A tyrosine on a helix is the landmark of this site, with a second tyrosine and two phenylalanines close by. The target is a VapC family toxin of a type II toxin-antitoxin system, from a Candidatus Woesearchaeota archaeon.

Target sequence: MVNYFFDSYALIEIINGNENYKGYTKSKVIITKINLIECYNSWISEMGEEKADYYFSFFKPCCIEILDKDIKDGVKFRIHLKSKNKKINPSYIDCIGYVISLRLNIKFLTGDNAFKDLPNVEFVK

Starting minibinder, 67 residues: MSEIEKEIYEAIEEWPEEYREKLKKIFEKLKEKGPGEEFLQVMLSQLEYFSEGQVKELIESLEEALK

The two are predicted to dock like this:
Amino acid sequence: MVNYFFDSYALIEIINGNENYKGYTKSKVIITKINLIECYNSWISEMGEEKADYYFSFFKPCCIEILDKDIKDGVKFRIHLKSKNKKINPSYIDCIGYVISLRLNIKFLTGDNAFKDLPNVEFVK
Amino acid sequence: MSEIEKEIYEAIEEWPEEYREKLKKIFEKLKEKGPGEEFLQVMLSQLEYFSEGQVKELIESLEEALK
């Protein structure tokens, strides 16, 4: 069974019914609490606080612990990415998710073009 | 009853008795409150991956949010 780290965009698109993601929800959803920052921002803006709270409550158990190393590696990785391409501005949250996916040896499921050509990425848009 | 509702009830019945009635009540309230079928389908697909501790946390969080 292939597991994925779901970036925040993937969760948002799944809730919005993007059919390109349907097969991926059969795999275990793995995220962190900081992914819920971006998700909650989108959910509350588009669907209101009541529904946003339902989504938050459901995905909270899908969260794994963020290690100190994940934060440090994610920040360093973001600096590296930006040094190689001045046109991109990947979020800290996505960079932390990506380095966690490498640590866990699972693919990073994302629709963000900043990650499209990186190793260990399952790109879906 | 729609096909997705039948699938949800069947999945809930596979859980230990302690959690079945609470999950059924939560599902019925979520259906009434109107989160889309996409969310209910994701809920169905993910329940099998949850540990007992995660299901307890889920039930507690959703019961609070549904008050």

All structures and outcomes here are computed, not measured. Each step mutates the binder and is compared with the parent sequence, the best design so far.

Step 1 changes Gln46 to Ser, Tyr49 to Phe and Ser61 to Arg. Gln46 hydrogen-bonds to the target backbone at Thr25, Ser27 and Val29, Tyr49 does so at Lys26, and Ser61 bonds to target Lys60. The variant is predicted to bind far less strongly. It has no reliable modelled placement, so blaming lost hydrogen bonds is only an inference.

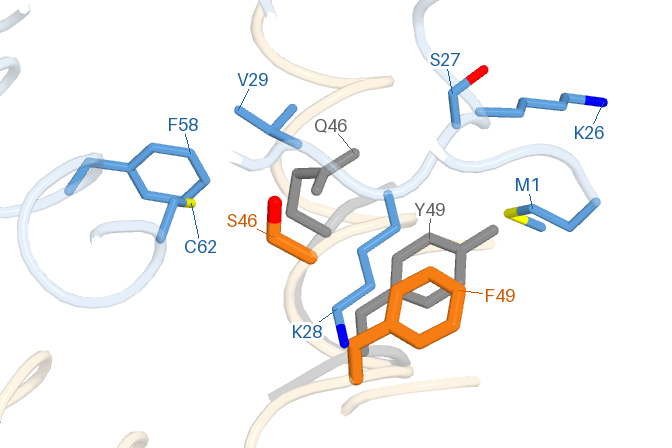
Gln46 to Ser and Tyr49 to Phe, with old side chains gray, new ones orange, and target residues, including Lys26, Ser27 and Val29, blue. These views use one predicted model apiece and draw its polar contacts as dashes; the description keeps to bonds found in a majority of the models.

Step 2 changes Pro35 to Trp, Phe39 to Tyr and Tyr49 to Asp. On the target, the proline touches Tyr54, the phenylalanine Ile15, Tyr55 and Phe58, and the tyrosine Lys26 through Lys28. The computed verdict is a large loss. Trp35 reaches target Glu50 and Lys51, but Tyr39 leaves target Ile15 and Phe58, and Asp49 makes little contact. Either retreat could contribute.

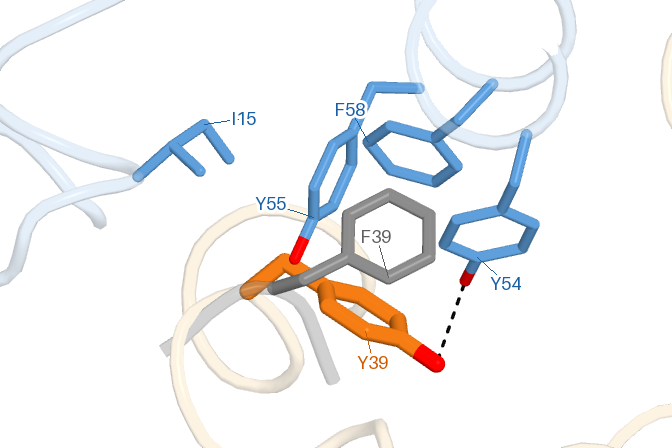
Phe39 to Tyr, with target Ile15, Tyr54, Tyr55 and Phe58.

Step 3 changes Leu30 to Tyr in the binder's second helix, where the leucine rests against target Tyr54. I'd call it a predicted winner, and it is carried forward. Tyr30 keeps that partner, while binder Ile26 and Met43 also reach it and Leu47 meets target Phe58. The larger ring may help its neighbours settle against the target.

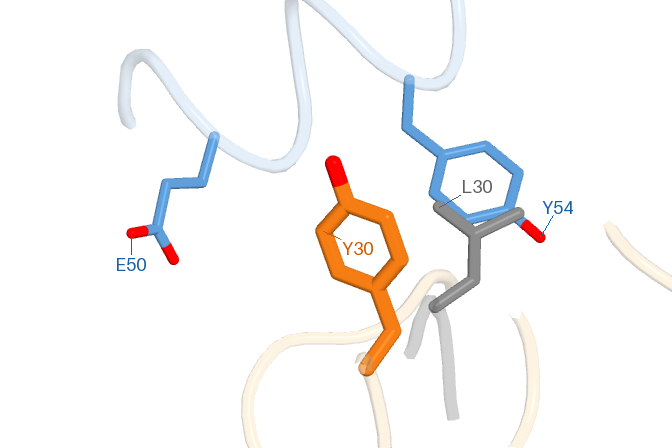
Leu30 to Tyr, with the old binder overlaid on the new pose beside target Glu50 and Tyr54.

Step 4 changes Pro35 to Phe, Phe39 to Met and Leu62 to Val. All three old residues touch target Tyr54, and Phe39 also covers the target's hydrophobic patch of Ile15, Tyr55, Phe58 and Phe59. The modelled grip is tighter, and all three mutations join the parent sequence. Phe35, in a loop, adds target Lys51, Met39 retains the patch, and Val62 only grazes target Ser57. Binder Tyr30 now hydrogen-bonds to the target backbone at Tyr54 and Phe58. No mutation can take the credit alone.

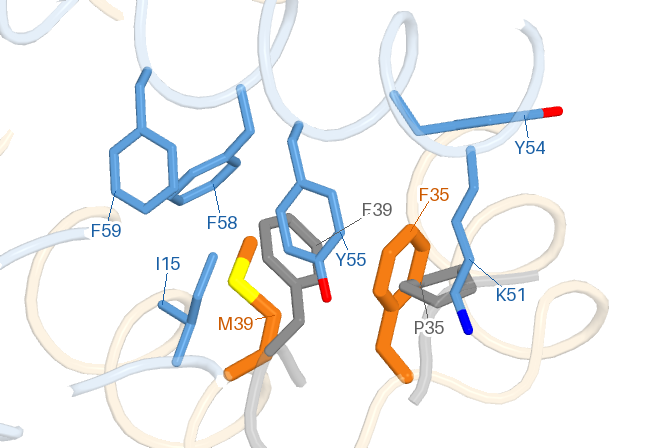
Phe39 to Met and Pro35 to Phe, with target Ile15, Lys51, Tyr54, Tyr55, Phe58 and Phe59.

Step 5 changes Met39 to Gln, where the binder's third helix meets that patch. My prediction is that this greatly weakens binding. Gln39 hydrogen-bonds to the backbone of target Ile15 but loses target Phe58 and Phe59. The side chains are similar in size, suggesting that a polar amide is poorly suited to these greasy surroundings.

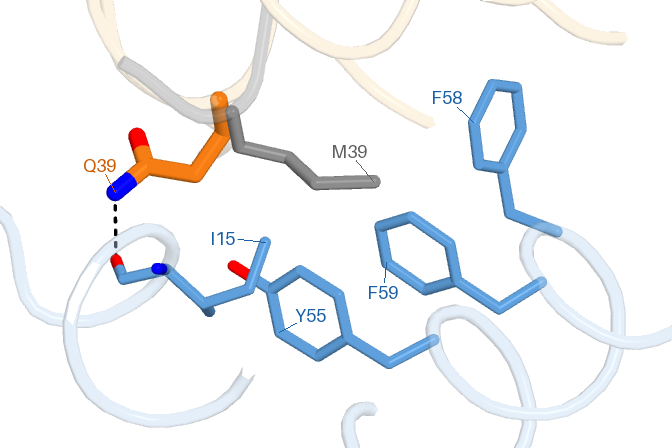
Met39 to Gln, with target Ile15, Tyr55, Phe58 and Phe59.

Step 6 changes Ser61 to Tyr in the fourth helix. The serine hydrogen-bonds to both the side chain and backbone of target Ser57. The variant is predicted to bind less strongly. Tyr61 lies against target Ser57 and Lys60 without those bonds, presumably because its hydroxyl sits too far out.

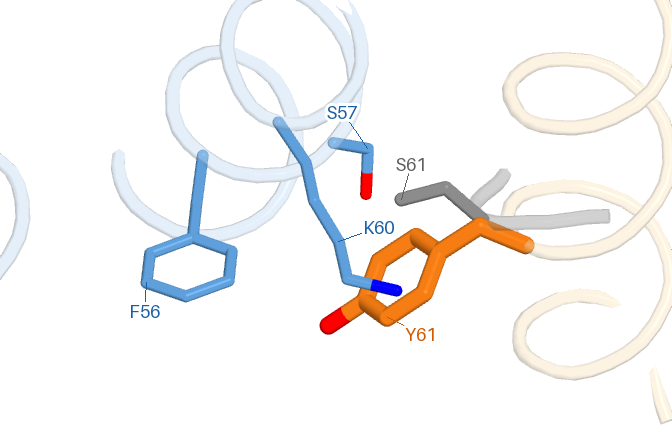
Ser61 to Tyr, with target Phe56, Ser57 and Lys60.

Step 7 changes Met39, still on the hydrophobic patch, back to Phe. The computed verdict is a gain, and Phe39 enters the parent sequence. It touches the same target residues, while binder Gly34 regains a backbone hydrogen bond to target Lys51 and Phe50 meets target Phe58. A rigid ring likely fits among aromatics better than a flexible chain. Notice that a favorable group of mutations, as in step 4, can include one worth undoing.

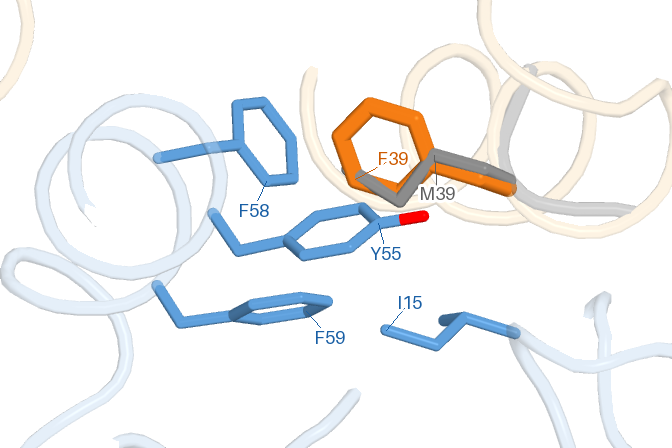
Met39 to Phe, with target Ile15, Tyr55, Phe58 and Phe59.

Step 8 changes Tyr30 back to Leu. The tyrosine lies against target Tyr54 and Phe58 and bonds to their backbones. I'd call this a predicted loser by a wide margin. Leu30 touches only target Tyr54, and its shorter reach and missing hydroxyl plausibly explain the cost.

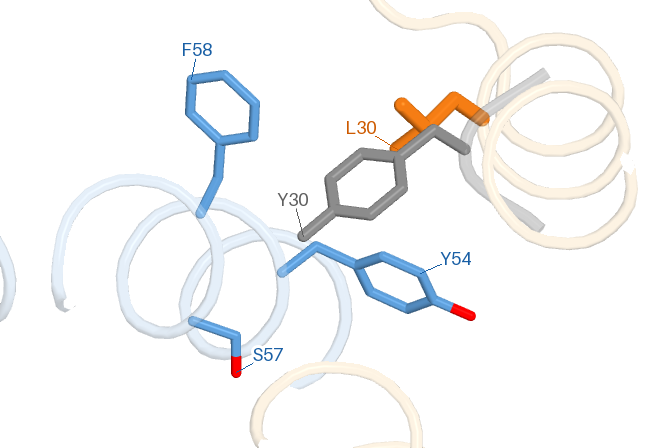
Tyr30 to Leu, with target Tyr54, Ser57 and Phe58.

Step 9 changes Lys29 to Tyr, Phe39 to Ile and Glu57 to Lys. The old residues touch target Tyr54, the hydrophobic patch and target Pro61, respectively. The modelled grip is much looser. Tyr29 adds a hydrogen bond to its partner and Lys57 keeps its contact, but binder Ile39 and Phe50 both lose target Phe58. Poorer coverage of that ring may be responsible, though the mutations cannot be separated.

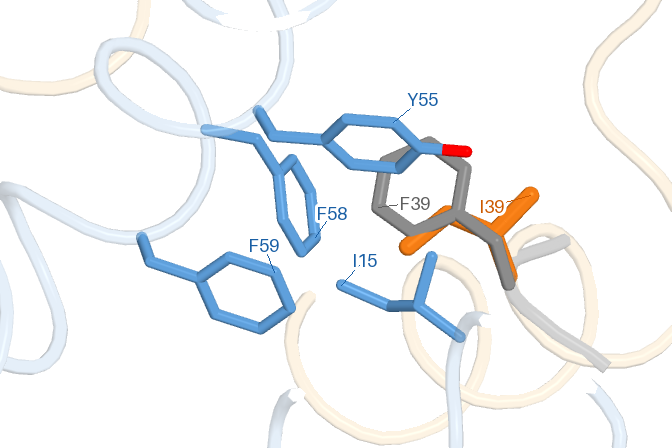
Phe39 to Ile, with target Ile15, Tyr55, Phe58 and Phe59.

Step 10 changes Lys33 to Asn, Phe35 to Ile and Gln46 to Val. On the target, the lysine forms a salt bridge with Glu50, the phenylalanine covers Lys51, Tyr54 and Tyr55, and the glutamine bonds to the backbone of Ser27 and Val29. My prediction is that binding weakens sharply. Asn33 loses the salt bridge, although binder Lys29 takes it over. Ile35 merely brushes target Tyr55, and Val46 touches target Phe58 but has no amide for hydrogen bonding. These losses may add up.

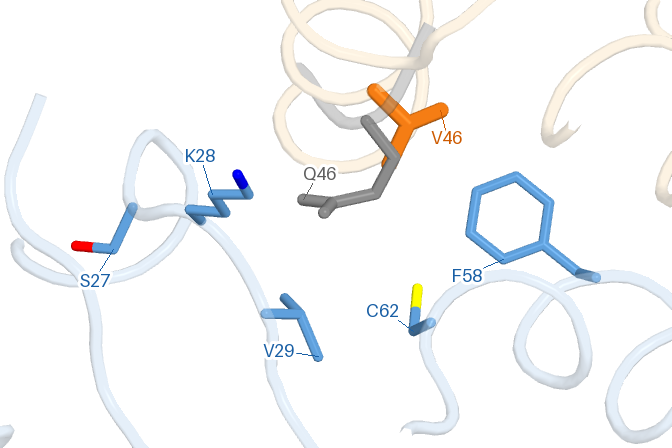
Gln46 to Val, with target Ser27, Val29 and Phe58.

Step 11 changes Tyr30 to Phe, Phe39 to Tyr and Leu58 to Arg. All three old residues contact target Phe58, and Leu58 also meets target Pro61. The variant is expected to bind far less strongly. Its position is too uncertain for reading contacts, but removing a bonding hydroxyl and bringing polar groups onto a hydrophobic surface are both plausible costs.

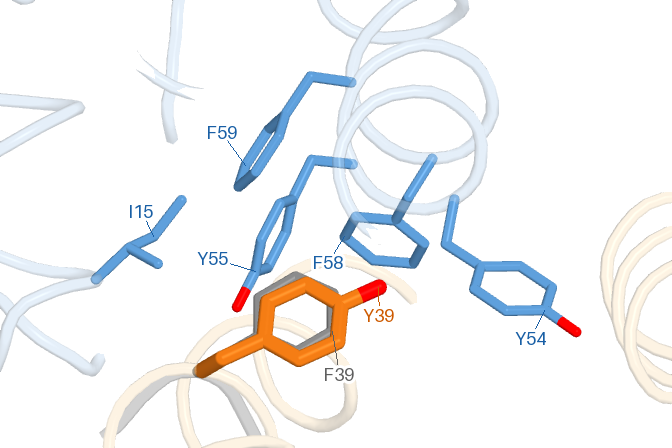
Phe39 to Tyr, with target Ile15, Tyr54, Tyr55, Phe58 and Phe59.

Step 12 changes Phe39 to Ile, Tyr49 to Phe and Phe50 to Gly. Phe39 occupies the patch, Tyr49 spans target Met1 and Lys26 through Lys28, and Phe50 covers target Phe58, Pro61 and Cys62. The computed verdict is a large loss. Ile39 misses target Phe59, Phe49 retains only target Met1, and Gly50 makes no consistent contact. Binder Tyr30 also loses its backbone bonds, suggesting a disturbance across the interface.

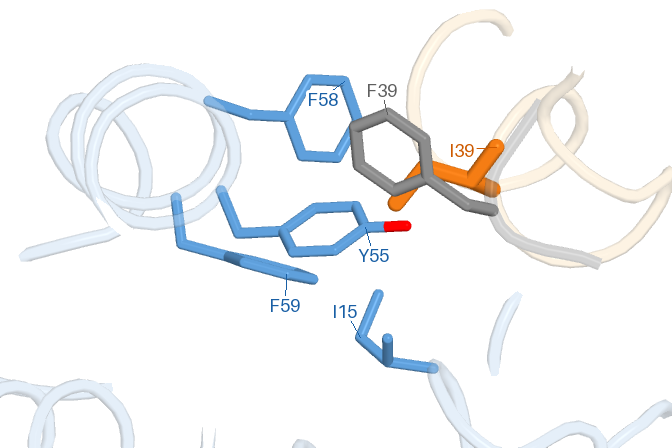
Phe39 to Ile, beside target Ile15, Tyr55, Phe58 and Phe59.

Step 13 changes Tyr30 to Met, replacing the ring whose hydroxyl bonds to target Tyr54 and Phe58. I'd call it a heavy loser in predicted binding. Met30, like leucine, touches only target Tyr54. Hydrophobic length alone apparently cannot stand in for tyrosine.

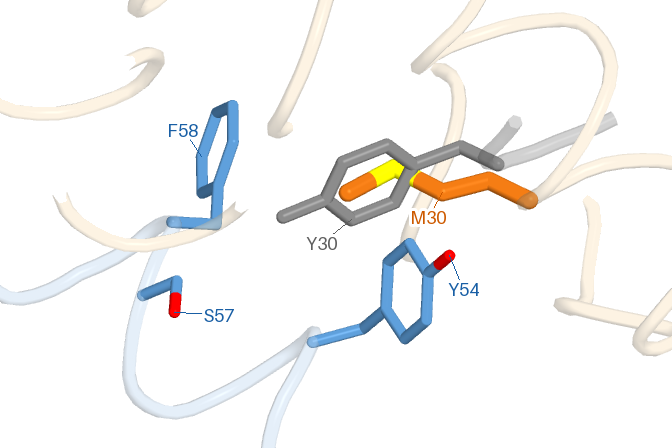
Tyr30 to Met, with target Tyr54, Ser57 and Phe58.

Step 14 combines Tyr30 to Met with Phe35 to Leu and Ser61 to Arg. Both old rings touch target Tyr54, and the serine bonds to target Ser57. The modelled grip is far looser. Leu35 keeps the phenylalanine's partners, but Met30 has no stable contact and Arg61 only skims target Ser57 and Pro61. Given step 13, losing Tyr30 could be explanation enough.

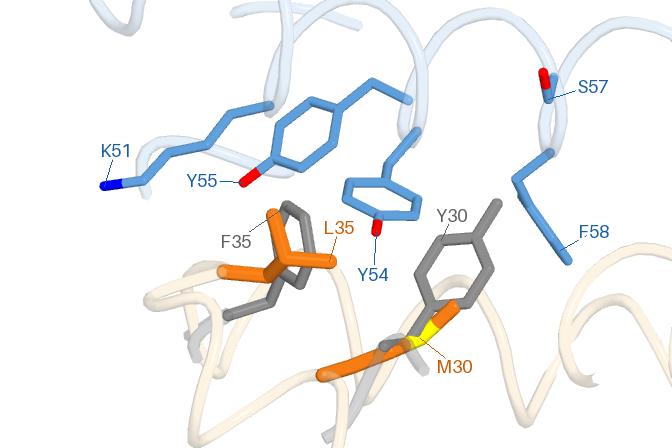
Phe35 to Leu and Tyr30 to Met, with target Lys51, Tyr54, Tyr55 and Phe58.

Step 15 changes Val62 to Glu, where the valine lightly touches target Ser57. My prediction is that this greatly weakens binding. Glu62 rests against that serine and bonds to the backbone of target Phe58, while binder Tyr30 loses its backbone bonds. The glutamate may displace the tyrosine and partly bury a charge, so a new hydrogen bond need not be a net gain.

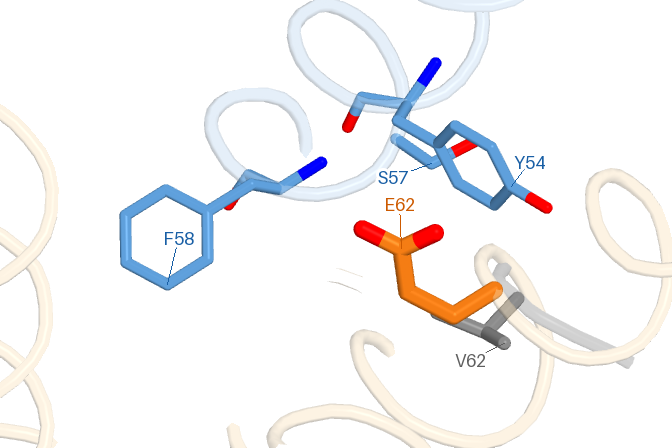
Val62 to Glu, with target Tyr54, Ser57 and Phe58.

Step 16 changes Leu66 to Phe near the binder's end, where the leucine touches target Asp53, Tyr54 and Ser57. The variant is expected to bind about as strongly, and the parent sequence stays. Phe66 keeps the first two partners, and its extra bulk seems to buy nothing at this edge.

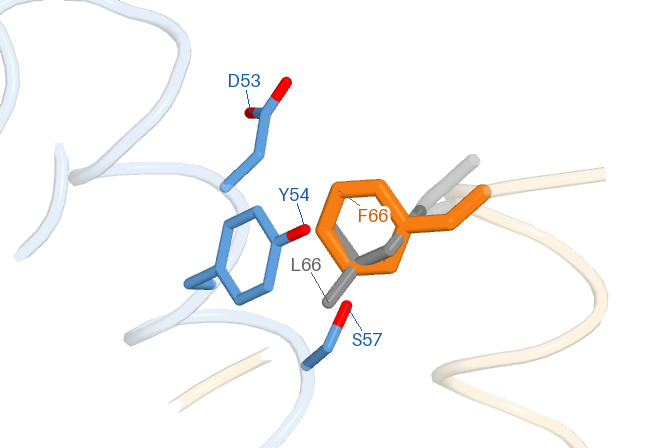
Leu66 to Phe, with target Asp53, Tyr54 and Ser57.

Step 17 changes Lys29 to Phe, Phe39 to Met and Gln46 to Leu. Lys29 touches target Tyr54, Phe39 fills the patch, and Gln46 bonds to the target backbone at Ser27 and Val29. The computed verdict is a large loss. Phe29 and Met39 keep their partners, while Leu46 lies on target Phe58 and Cys62 without those bonds. Their absence likely compounds the disadvantage of methionine seen in step 7.

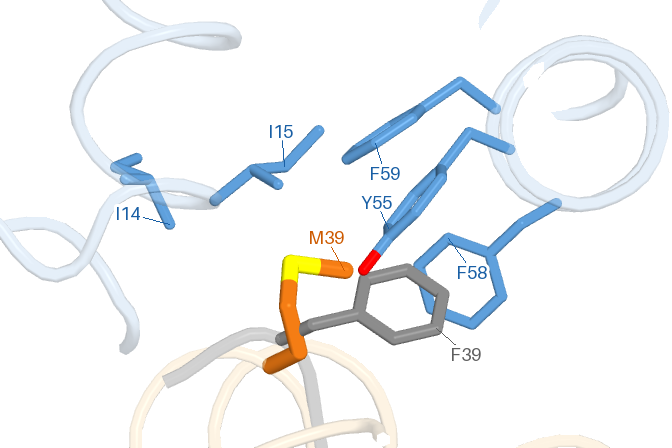
Phe39 to Met, with target Ile14, Ile15, Tyr55, Phe58 and Phe59.

The best design is the one from step 7, predicted to bind far better than the start and with a confidently modelled interface. It carries Leu30 to Tyr, Pro35 to Phe and Leu62 to Val.

Final sequence: MSEIEKEIYEAIEEWPEEYREKLKKIFEKYKEKGFGEEFLQVMLSQLEYFSEGQVKELIESVEEALK

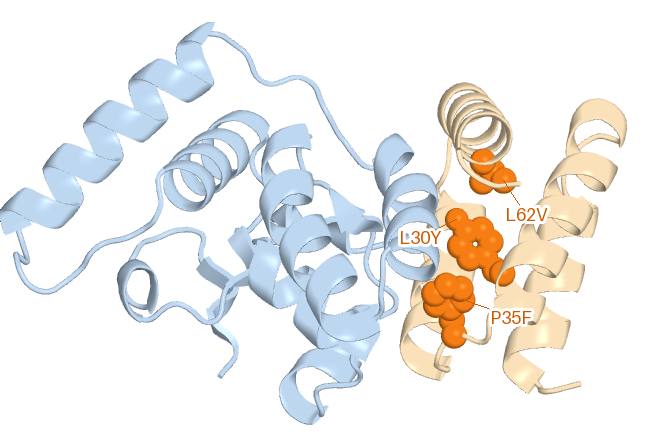
The final complex, with the target pale blue, the binder pale orange and side chains that differ from the start as orange spheres.

The predictions favor aromatic side chains around target Tyr54, Tyr55, Phe58 and Phe59. The firmest evidence is for binder Tyr30, which combines ring packing with hydrogen bonds to the target backbone, and Phe39, which covers the hydrophobic patch. Small residues suit binder positions 61 and 62, with serine bonding to target Ser57, while position 66 accepts leucine or phenylalanine.

Combined mutations suggest, less directly, keeping the rings of binder Phe35 and Phe50, the hydrophobic Leu58, and the polar tips of Gln46 and Tyr49, which hold the target backbone between Lys26 and Val29. The predictions disfavor leucine or methionine at binder position 30, a polar side chain at 39, bulk at 61 and a negative charge at 62.